# Nanobody design against an Acinetobacter LprI family protein

Target, a lysozyme inhibitor LprI family protein from Acinetobacter: MKNILLILLGLLSSFSAYAQCQTGNVYTDIACYEKKLKEDKQELNKIYNGFYASLDEEGKTTLNESQKAWIVYREKECNGLMAYFAPESQGGGPYLMTLSCTVTKTAERIKELKGYLE

Starting nanobody, numbered sequentially: EVQLVESGGGLVQAGGSLGLSCSASGLTFDIYTMGWYRQAPGKQREFVARIDFLDKPKYADTVKGRFTISRDNAKNTVYLQMNSLKPEDTAVYYCSSSDLTGDDYWGQGTLVTVSS

Predicted complex (target, then binder):
């Protein structure tokens, strides 16, 4: 009896993380992802500036070049390649796809930069 | 903390010129697209100009040929030179910073009034 409850609590935790902006309403999900993107951009700026400040001039140059390339990559991937394969529709669905791409790539970049600091 | 501070707003006669500047702090300025937007009373905020980290400018059609955006990465400053001003240019002008997908930070704005 007690072991079944513990398993369910673990599974609910995992599902909550995946369901946070996937409500099934396109405009609600867009608003959720837009908020998350704003928060993640602020976190990325904080992590980047801290990392930048910790480096000598050569390191600053290398990090700056890496970040510029990453910004271009994210734009071309999410608003270029992914947008090309998005469904042709009049609603918010194509924007939701490109927005979620942008959120995902931004979160991944935060992890990458944090990895250099560990 | 990221801060964008506009300056240079004021009252100017139609046909005159005005230069705006925006100082940025708390960010690594040269990786951001810097921009200017404006909002007239009772209207939605509208795009005016932006300059990306490759120093490539873009302008709204309504200001092309009259306005020039530039940046000085050494001073963490973006500029908007406004020439041949019209009463329709009267607005609060906002500095912005963003990556390629959106605007992340906004200044508090500076008022430009163009009188006839």
């Amino acid at each position: 009896m007690k072991n079944i409850l513990l398993i369910l609590l673990g599974l609910l935790s995992s599902f909550s993380a995946y369901a946070q902006c996937q409500t099934g309403n396109v405009y609600t999900d867009i608003a959720c992802y837009e908020k998350k993107l704003k928060e993640d951009k602020q976190e990325l700026n904080k992590i980047y500036n801290g990392f930048y400040a910790s480096l000598d001039e050569e390191g600053k140059t290398t990090l700056n070049e890496s970040q510029k390339a990453w910004i271009v990559y994210r734009e071309k991937e999410c608003n270029g390649l992914m947008a090309y394969f998005a469904p042709e529709s009049q609603g918010g669905g194509p924007y939701l796809m490109t927005l979620s791409c942008t959120v995902t790539k931004t979160a991944e970049r935060i992890k990458e930069l944090k990895g250099y600091l560990e | 903390e990221v801060q964008l501070v506009e300056s240079g707003g004021g009252l100017v006669q139609a046909g005159g010129s005005l230069g705006l500047s925006c100082s940025a702090s708390g960010l690594t300025f040269d990786i951001y697209t810097m921009g200017w937007y404006r909002q007239a009373p009772g209207k939605q905020r509208e795009f005016v100009a932006r300059i990306d980290f490759l120093d490539k400018p873009k302008y709204a059609d309504t200001v092309k040929g009259r306005f020039t955006i530039s940046r000085d990465n050494a001073k963490n400053t973006v500029y908007l030179q406004m020439n041949s001003l019209k009463p329709e240019d009267t607005a609060v002008y906002y500095c912005s910073s963003s990556d390629l997908t959106g605007d992340d930070y906004w200044g508090q704005g500076t008022l430009v009034t163009v009188s006839s």

All structures and binding changes below came from computational prediction rather than measurement.

## The CDR loops and the target's helices

G26F+Y105F was predicted to be damaging relative to the starting nanobody. It added an aromatic ring to CDR1 and removed a hydroxyl from CDR3. Neither design settled into a reliable binding position, so contacts could not explain the difference. The starting sequence remained the current lead.

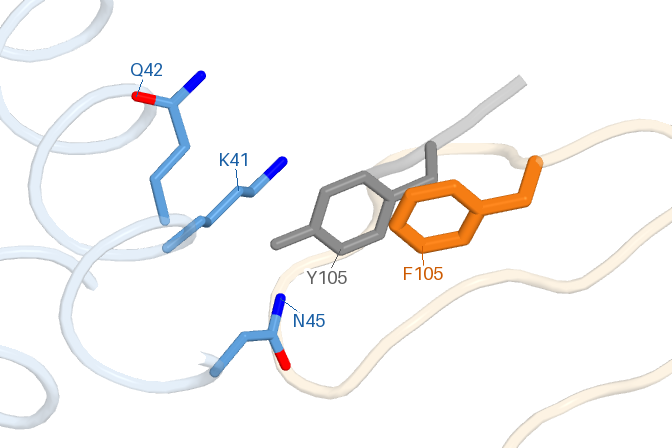
Y105F near target K41, Q42 and N45, with the old side chain gray, the new one orange and target residues blue. These views use one predicted model apiece and draw its polar contacts as dashes; some don't hold up in repeat predictions, and the text doesn't count them.

F53V+G102F was predicted to be advantageous and became the current lead. The nanobody now had a defined placement, with V53 in CDR2 against target K68 and I71, and F102 in CDR3 against target N45. A compact valine may have suited the nonpolar parts of that helix, while phenylalanine offered packing surface that glycine lacked. Their contributions could not be separated.

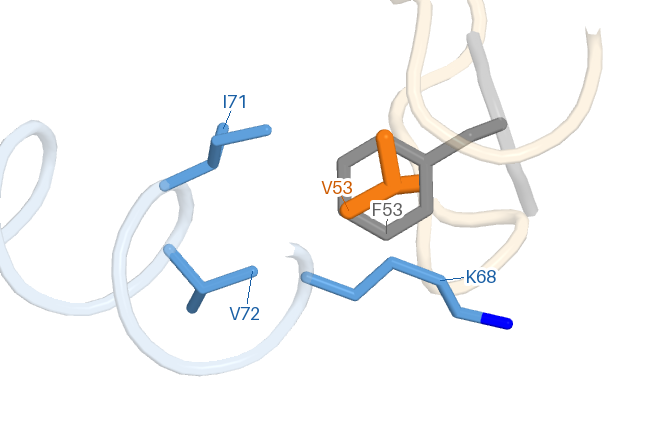
F53V with target K68, I71 and V72.

I31V+F102P+D103P was predicted to be tolerated, but without a gain it was not kept. In CDR1, valine preserved the isoleucine's packing against target Y48 and Q67. In CDR3, P102 gave up the contact with target N45 and only grazed K41, while P103 lost the aspartate's faint contact with target K38. Those CDR3 contacts seemed dispensable at this stage.

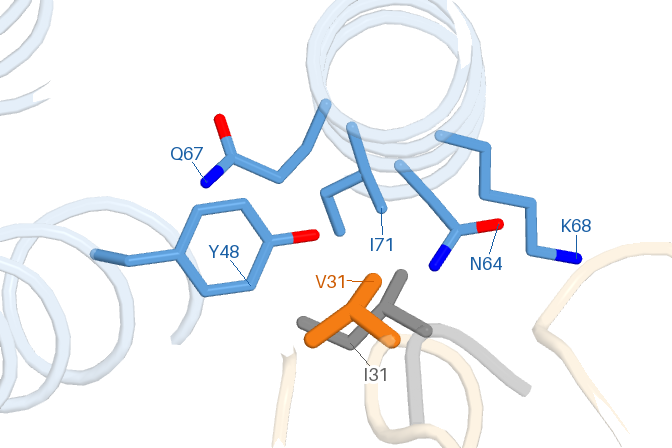
I31V with target Y48, N64, Q67, K68 and I71.

The prediction for Y32R+Y105W was essentially no change, and the current lead stood. R32 in CDR1 lost the tyrosine's hydrogen bond to target N45, while W105 came just within reach of target K41, Q42 and N45. Elsewhere, the binder's G26 backbone bonded to target N49 and its F102 packed against target L37, perhaps offsetting the loss.

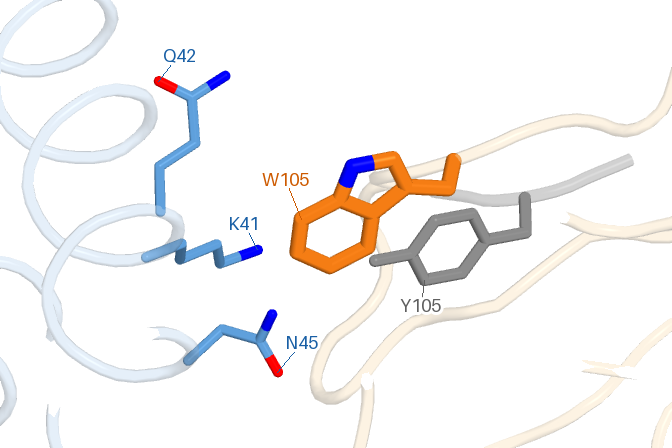
Y105W with target K41, Q42 and N45.

## The aspartates and CDR2

D30F+L54P was predicted to be severely damaging and was discarded. D30 in CDR1 had hydrogen bonded to target N64, and L54 in CDR2 had rested on target V72, but the variant could not be placed reliably. Phenylalanine could not replace that hydrogen bond, and proline shortened the side chain while constraining the backbone. Either might have been responsible.

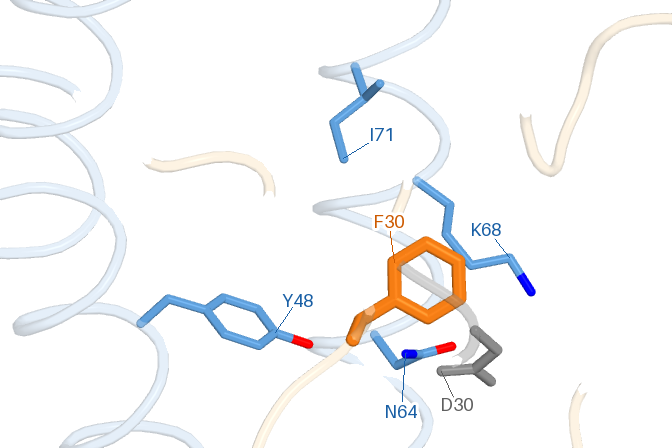
D30F, overlaid on the earlier design's pose, with target Y48, N64, K68 and I71.

D99L+D104H, both in CDR3, was also predicted to be very damaging and was dropped. D99 had formed a salt bridge with target R74, and D104 had lain at the edge of target K41. With both carboxylates removed, no dependable binding arrangement emerged, suggesting that this basic patch favored an acidic partner.

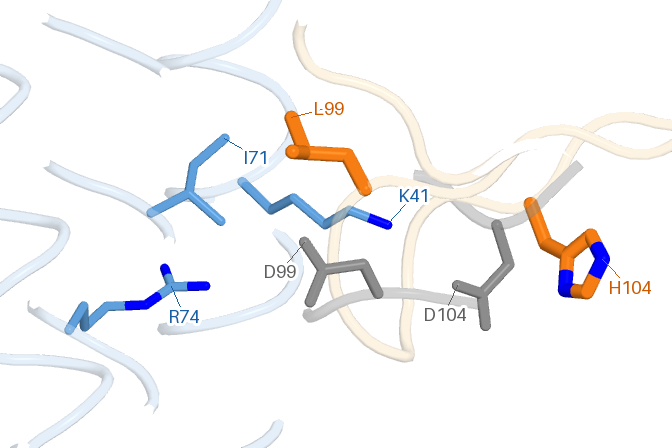
D99L+D104H with target K41, I71 and R74.

For D30E+D99Q, the predicted effect was damaging, and the current lead was retained. The binding position again became uncertain, leaving no evidence of the earlier bonds from D30 to target N64 and from D99 to target R74. Glutamate lengthened position 30 but kept its charge, whereas glutamine at 99 could not form a salt bridge.

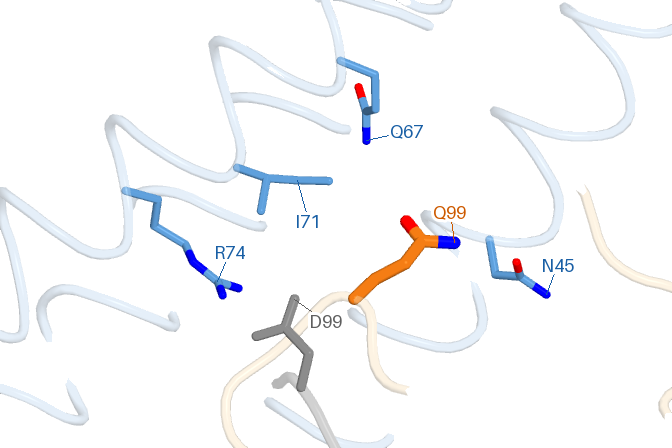
D99Q, overlaid on the earlier design's pose, with target N45, Q67, I71 and R74.

V53M+F102Q+D104W was predicted to be heavily damaging and was set aside. It lengthened the residue lying against target K68 and I71, replaced the ring on target N45 with an amide, and put a bulky indole in place of the acid near target K41. Without a trustworthy model of the complex, no single mutation could be blamed.

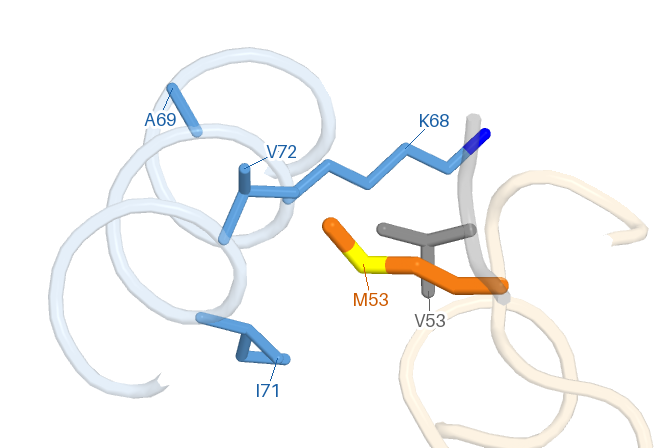
V53M with target K68, A69, I71 and V72.

## CDR1 and the surrounding contacts

T28V+D30E was predicted to be strongly advantageous and became the current lead. T28 had packed against target Y52 alone, whereas V28, with a methyl in place of the hydroxyl, engaged both Y48 and Y52. E30 kept the hydrogen bond to target N64 and also reached K68, adding packing and a salt bridge. The binder's G26 backbone gained hydrogen bonds to target N45 and N49, and its I31 added packing against target N64.

Nonpolar contact with the tyrosines and a longer reach toward the lysine plausibly both helped, although neither mutation was tested alone. The result also pointed to D99Q as the likelier liability in D30E+D99Q.

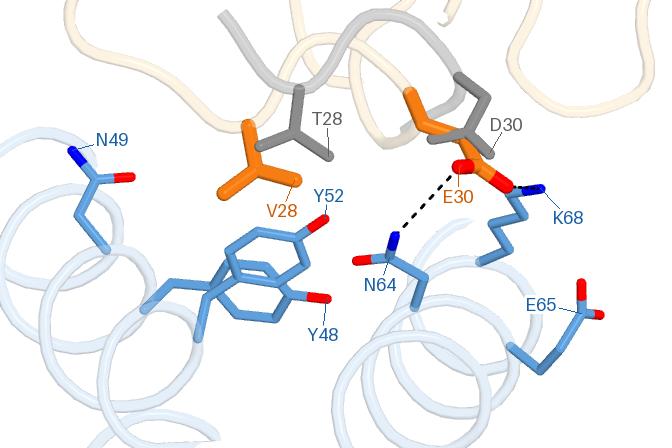
T28V+D30E with target Y48, N49, Y52, N64, E65 and K68.

V53Q+F102M was predicted to be tolerated and left the current lead in place. Q53 packed against target K68 as valine had. F102 by now lay against target L37, Y95 and L99, whereas methionine made only glancing contact with L37, K41 and Y95. The binder's D99 gained packing against target I71. Neither position appeared to demand one particular side chain.

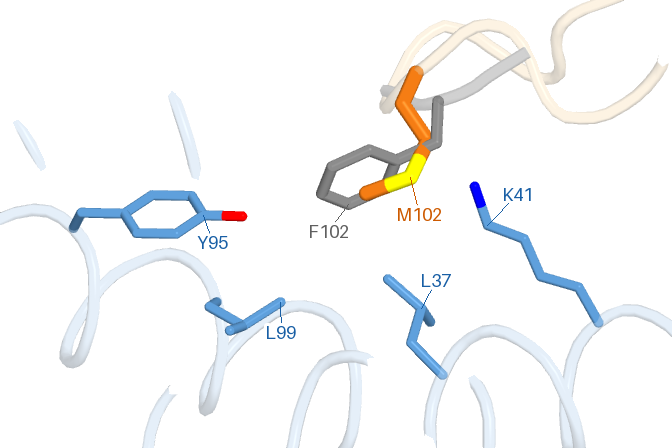
F102M with target L37, K41, Y95 and L99.

G26E+L54Y+T101L was predicted to be highly damaging and was not adopted. E26 lost the glycine's backbone hydrogen bonds to target N45 and N49, perhaps because a side chain altered the loop's shape or approach. Y54 kept contact with target V72 and added K68. In CDR3, L101 skimmed only target E75, where threonine had loosely bordered a wider patch, and the binder's L100 left target I71. The lost backbone bonds were a plausible cause, though not an isolated one.

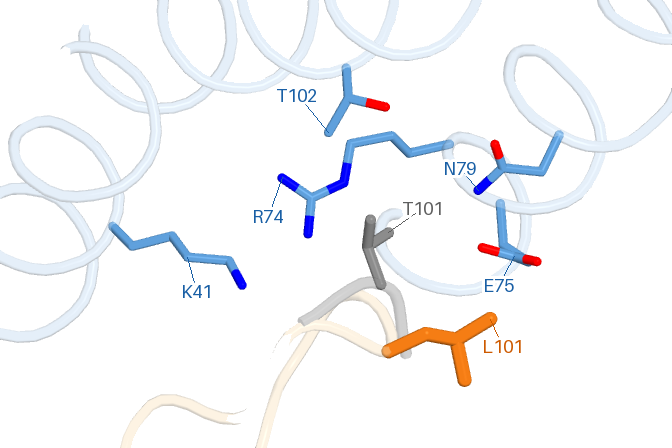
T101L with target K41, R74, E75, N79 and T102.

A large damaging effect was predicted for I31S+L54N+D104T, which was rejected. I31 had packed against target Y48, N64 and Q67, L54 had covered target V72, and D104 had by then formed a salt bridge with target K41. The variant had no well-defined placement, probably because it gave up two hydrophobic side chains and a charge together.

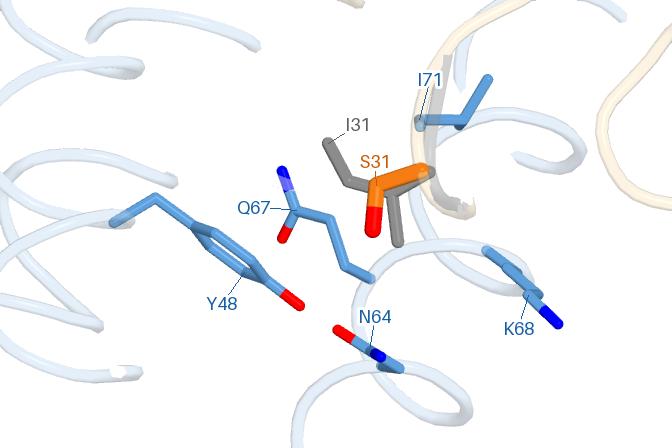
I31S, overlaid on the earlier design's pose, with target Y48, N64, Q67, K68 and I71.

L27I+Y32R+D104S was predicted to be damaging and was not carried forward. I27 lost the leucine's light contact with target N45 and N49, and S104 lost the salt bridge to target K41, although R32 kept a hydrogen bond to target N45. The nanobody shifted, gaining hydrogen bonds from the D99 backbone to target K41 and from the L100 backbone and T101 to target R74. These apparently did not compensate for the missing salt bridge and the lost CDR1 bonds from G26 to target N45 and N49 and from E30 to target N64.

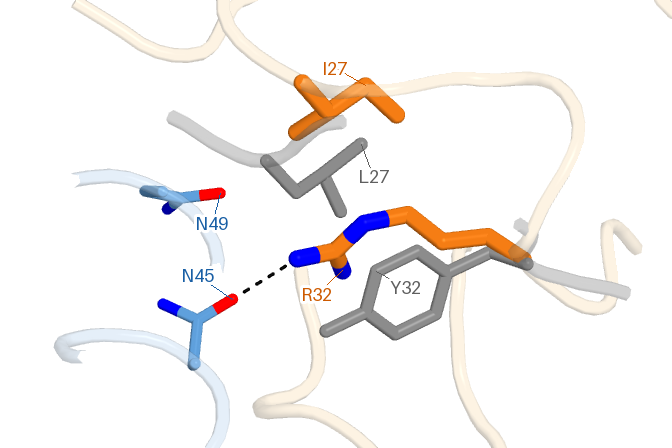
Y32R and L27I with target N45 and N49.

## CDR3 and the surface around target K41 and R74

D99N+F102I was predicted to be severely damaging, so the current lead was unchanged. N99 kept a backbone hydrogen bond to target R74 but lost the aspartate's salt bridges to K41 and R74 and its packing on K41. I102 only brushed the target L37, Y95 and L99 patch that phenylalanine had covered. The binder's L100 moved from target I71 to R74, and G26 lost both backbone bonds. Because looser packing at 102 had been tolerated with methionine, the missing charge at 99 was the stronger suspect.

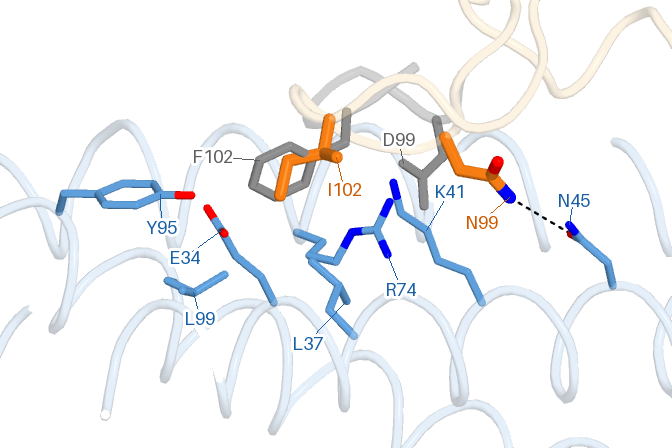
F102I and D99N with target E34, L37, K41, N45, R74, Y95 and L99.

I31V+S98G+D103P was predicted to be advantageous and took over as the current lead. V31 kept the isoleucine's contacts with target Y48, N64 and Q67, and positions 98 and 103 made no consistent target contact before or after. The binder even lost packing between D99 and target K41 and between L100 and target I71, so contacts did not explain the gain. Glycine and proline may have helped CDR3 adopt a suitable shape.

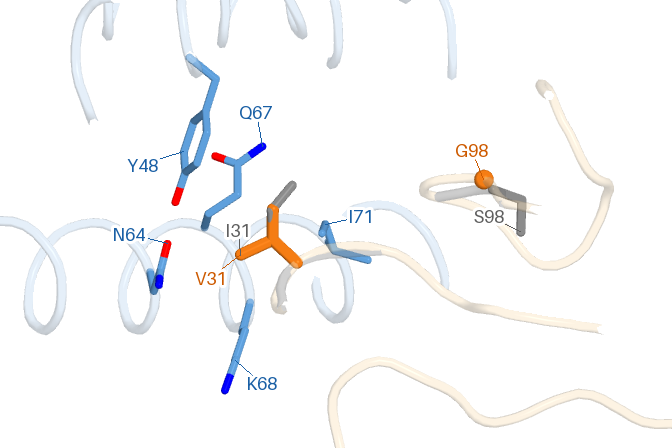
I31V and S98G, with target Y48, N64, Q67, K68 and I71 drawn.

T33S+L100E+T101K was predicted to be tolerated, with no net change, and was not retained. Position 33 in CDR1 stayed clear of the target. L100 and T101 had both grazed target E75. After mutation, E100 had no stable contact, while K101 packed against target N79 and Y95 and hydrogen bonded to target T98. The binder's R50 also gained a salt bridge to target E75, and F102 packed against target T98. These extra contacts brought no predicted benefit.

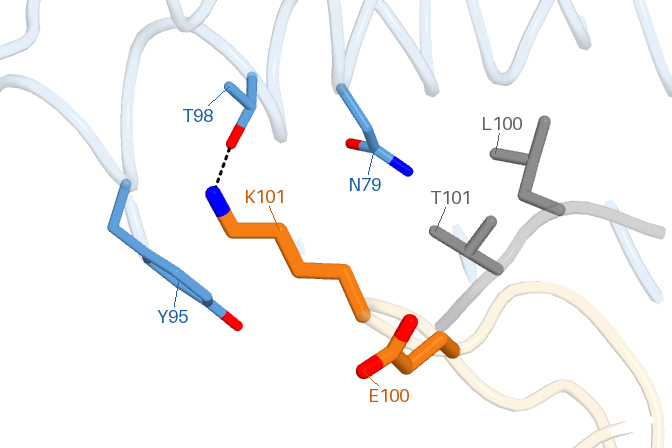
T101K and L100E with target N79, Y95 and T98, with the old binder overlaid on the new pose.

L100E+T101K, without T33S, was likewise predicted to be neutral and did not replace the current lead. This time E100 formed a salt bridge with target K41 but sat close to the negatively charged E75, so attraction and repulsion may have cancelled. K101 had no consistent partner, and the binder's D99 regained packing against target K41. Such different contacts from the same two mutations suggested that this stretch of loop had no strongly preferred arrangement.

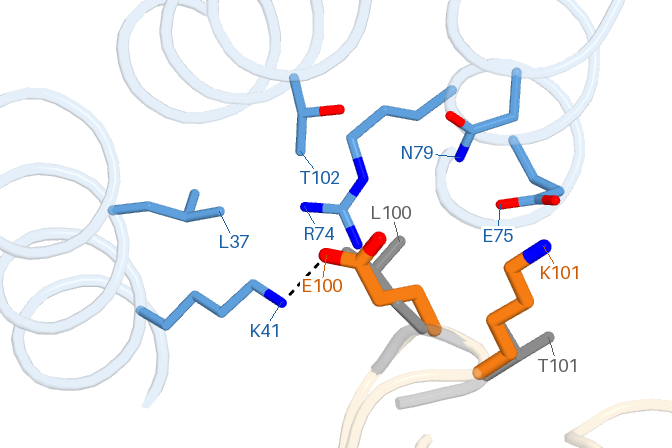
L100E+T101K with target L37, K41, R74, E75, N79 and T102.

## What the target wants from a binder

The best design overall carried T28V+D30E+I31V+F53V+S98G+G102F+D103P. It had a confidently modelled interface and was predicted to bind far better than the starting nanobody.

Final sequence: EVQLVESGGGLVQAGGSLGLSCSASGLVFEVYTMGWYRQAPGKQREFVARIDVLDKPKYADTVKGRFTISRDNAKNTVYLQMNSLKPEDTAVYYCSSGDLTFPDYWGQGTLVTVSS

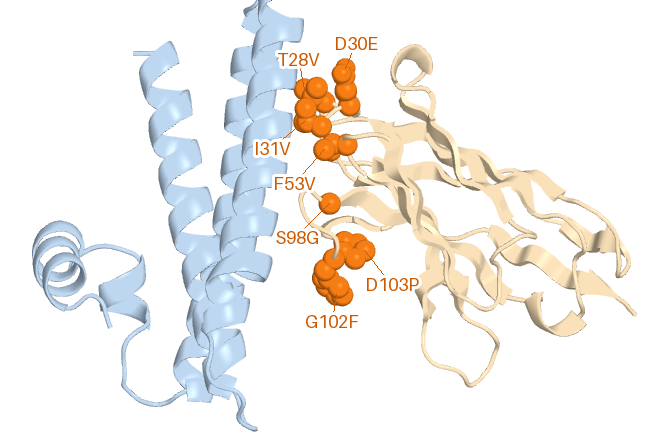
The final complex, with the target pale blue, the binder pale orange and side chains that differ from the start as orange spheres.

The predictions favored a CDR1 fitted closely to the target's helices. They supported glycine at 26, with its backbone bonded to target N45 and N49, and valine at 28 against target Y48 and Y52. Glutamate at 30 reached both N64 and K68 on the target. Valine or isoleucine at 31 suited target Y48, N64 and Q67, while the binder's Y32 supplied another hydrogen bond to target N45.

In CDR2, the favored residues were valine at 53 against target K68, with glutamine tolerated, and leucine at 54 against target V72. In CDR3, the predictions favored negative charge, with D99 pairing with target K41 and R74, and D104 with K41. Positions 100 to 102 accepted more variety, and F102 was not among the final model's principal contacts.

Every variant that replaced the binder's G26, L54, D99 or D104 was predicted to be damaging, although each also carried other mutations. The predictions therefore argued against adding a side chain at 26, disturbing the leucine at 54 or neutralizing those two CDR3 acids, and they gave little reason to seek extra contacts at the tip of CDR3.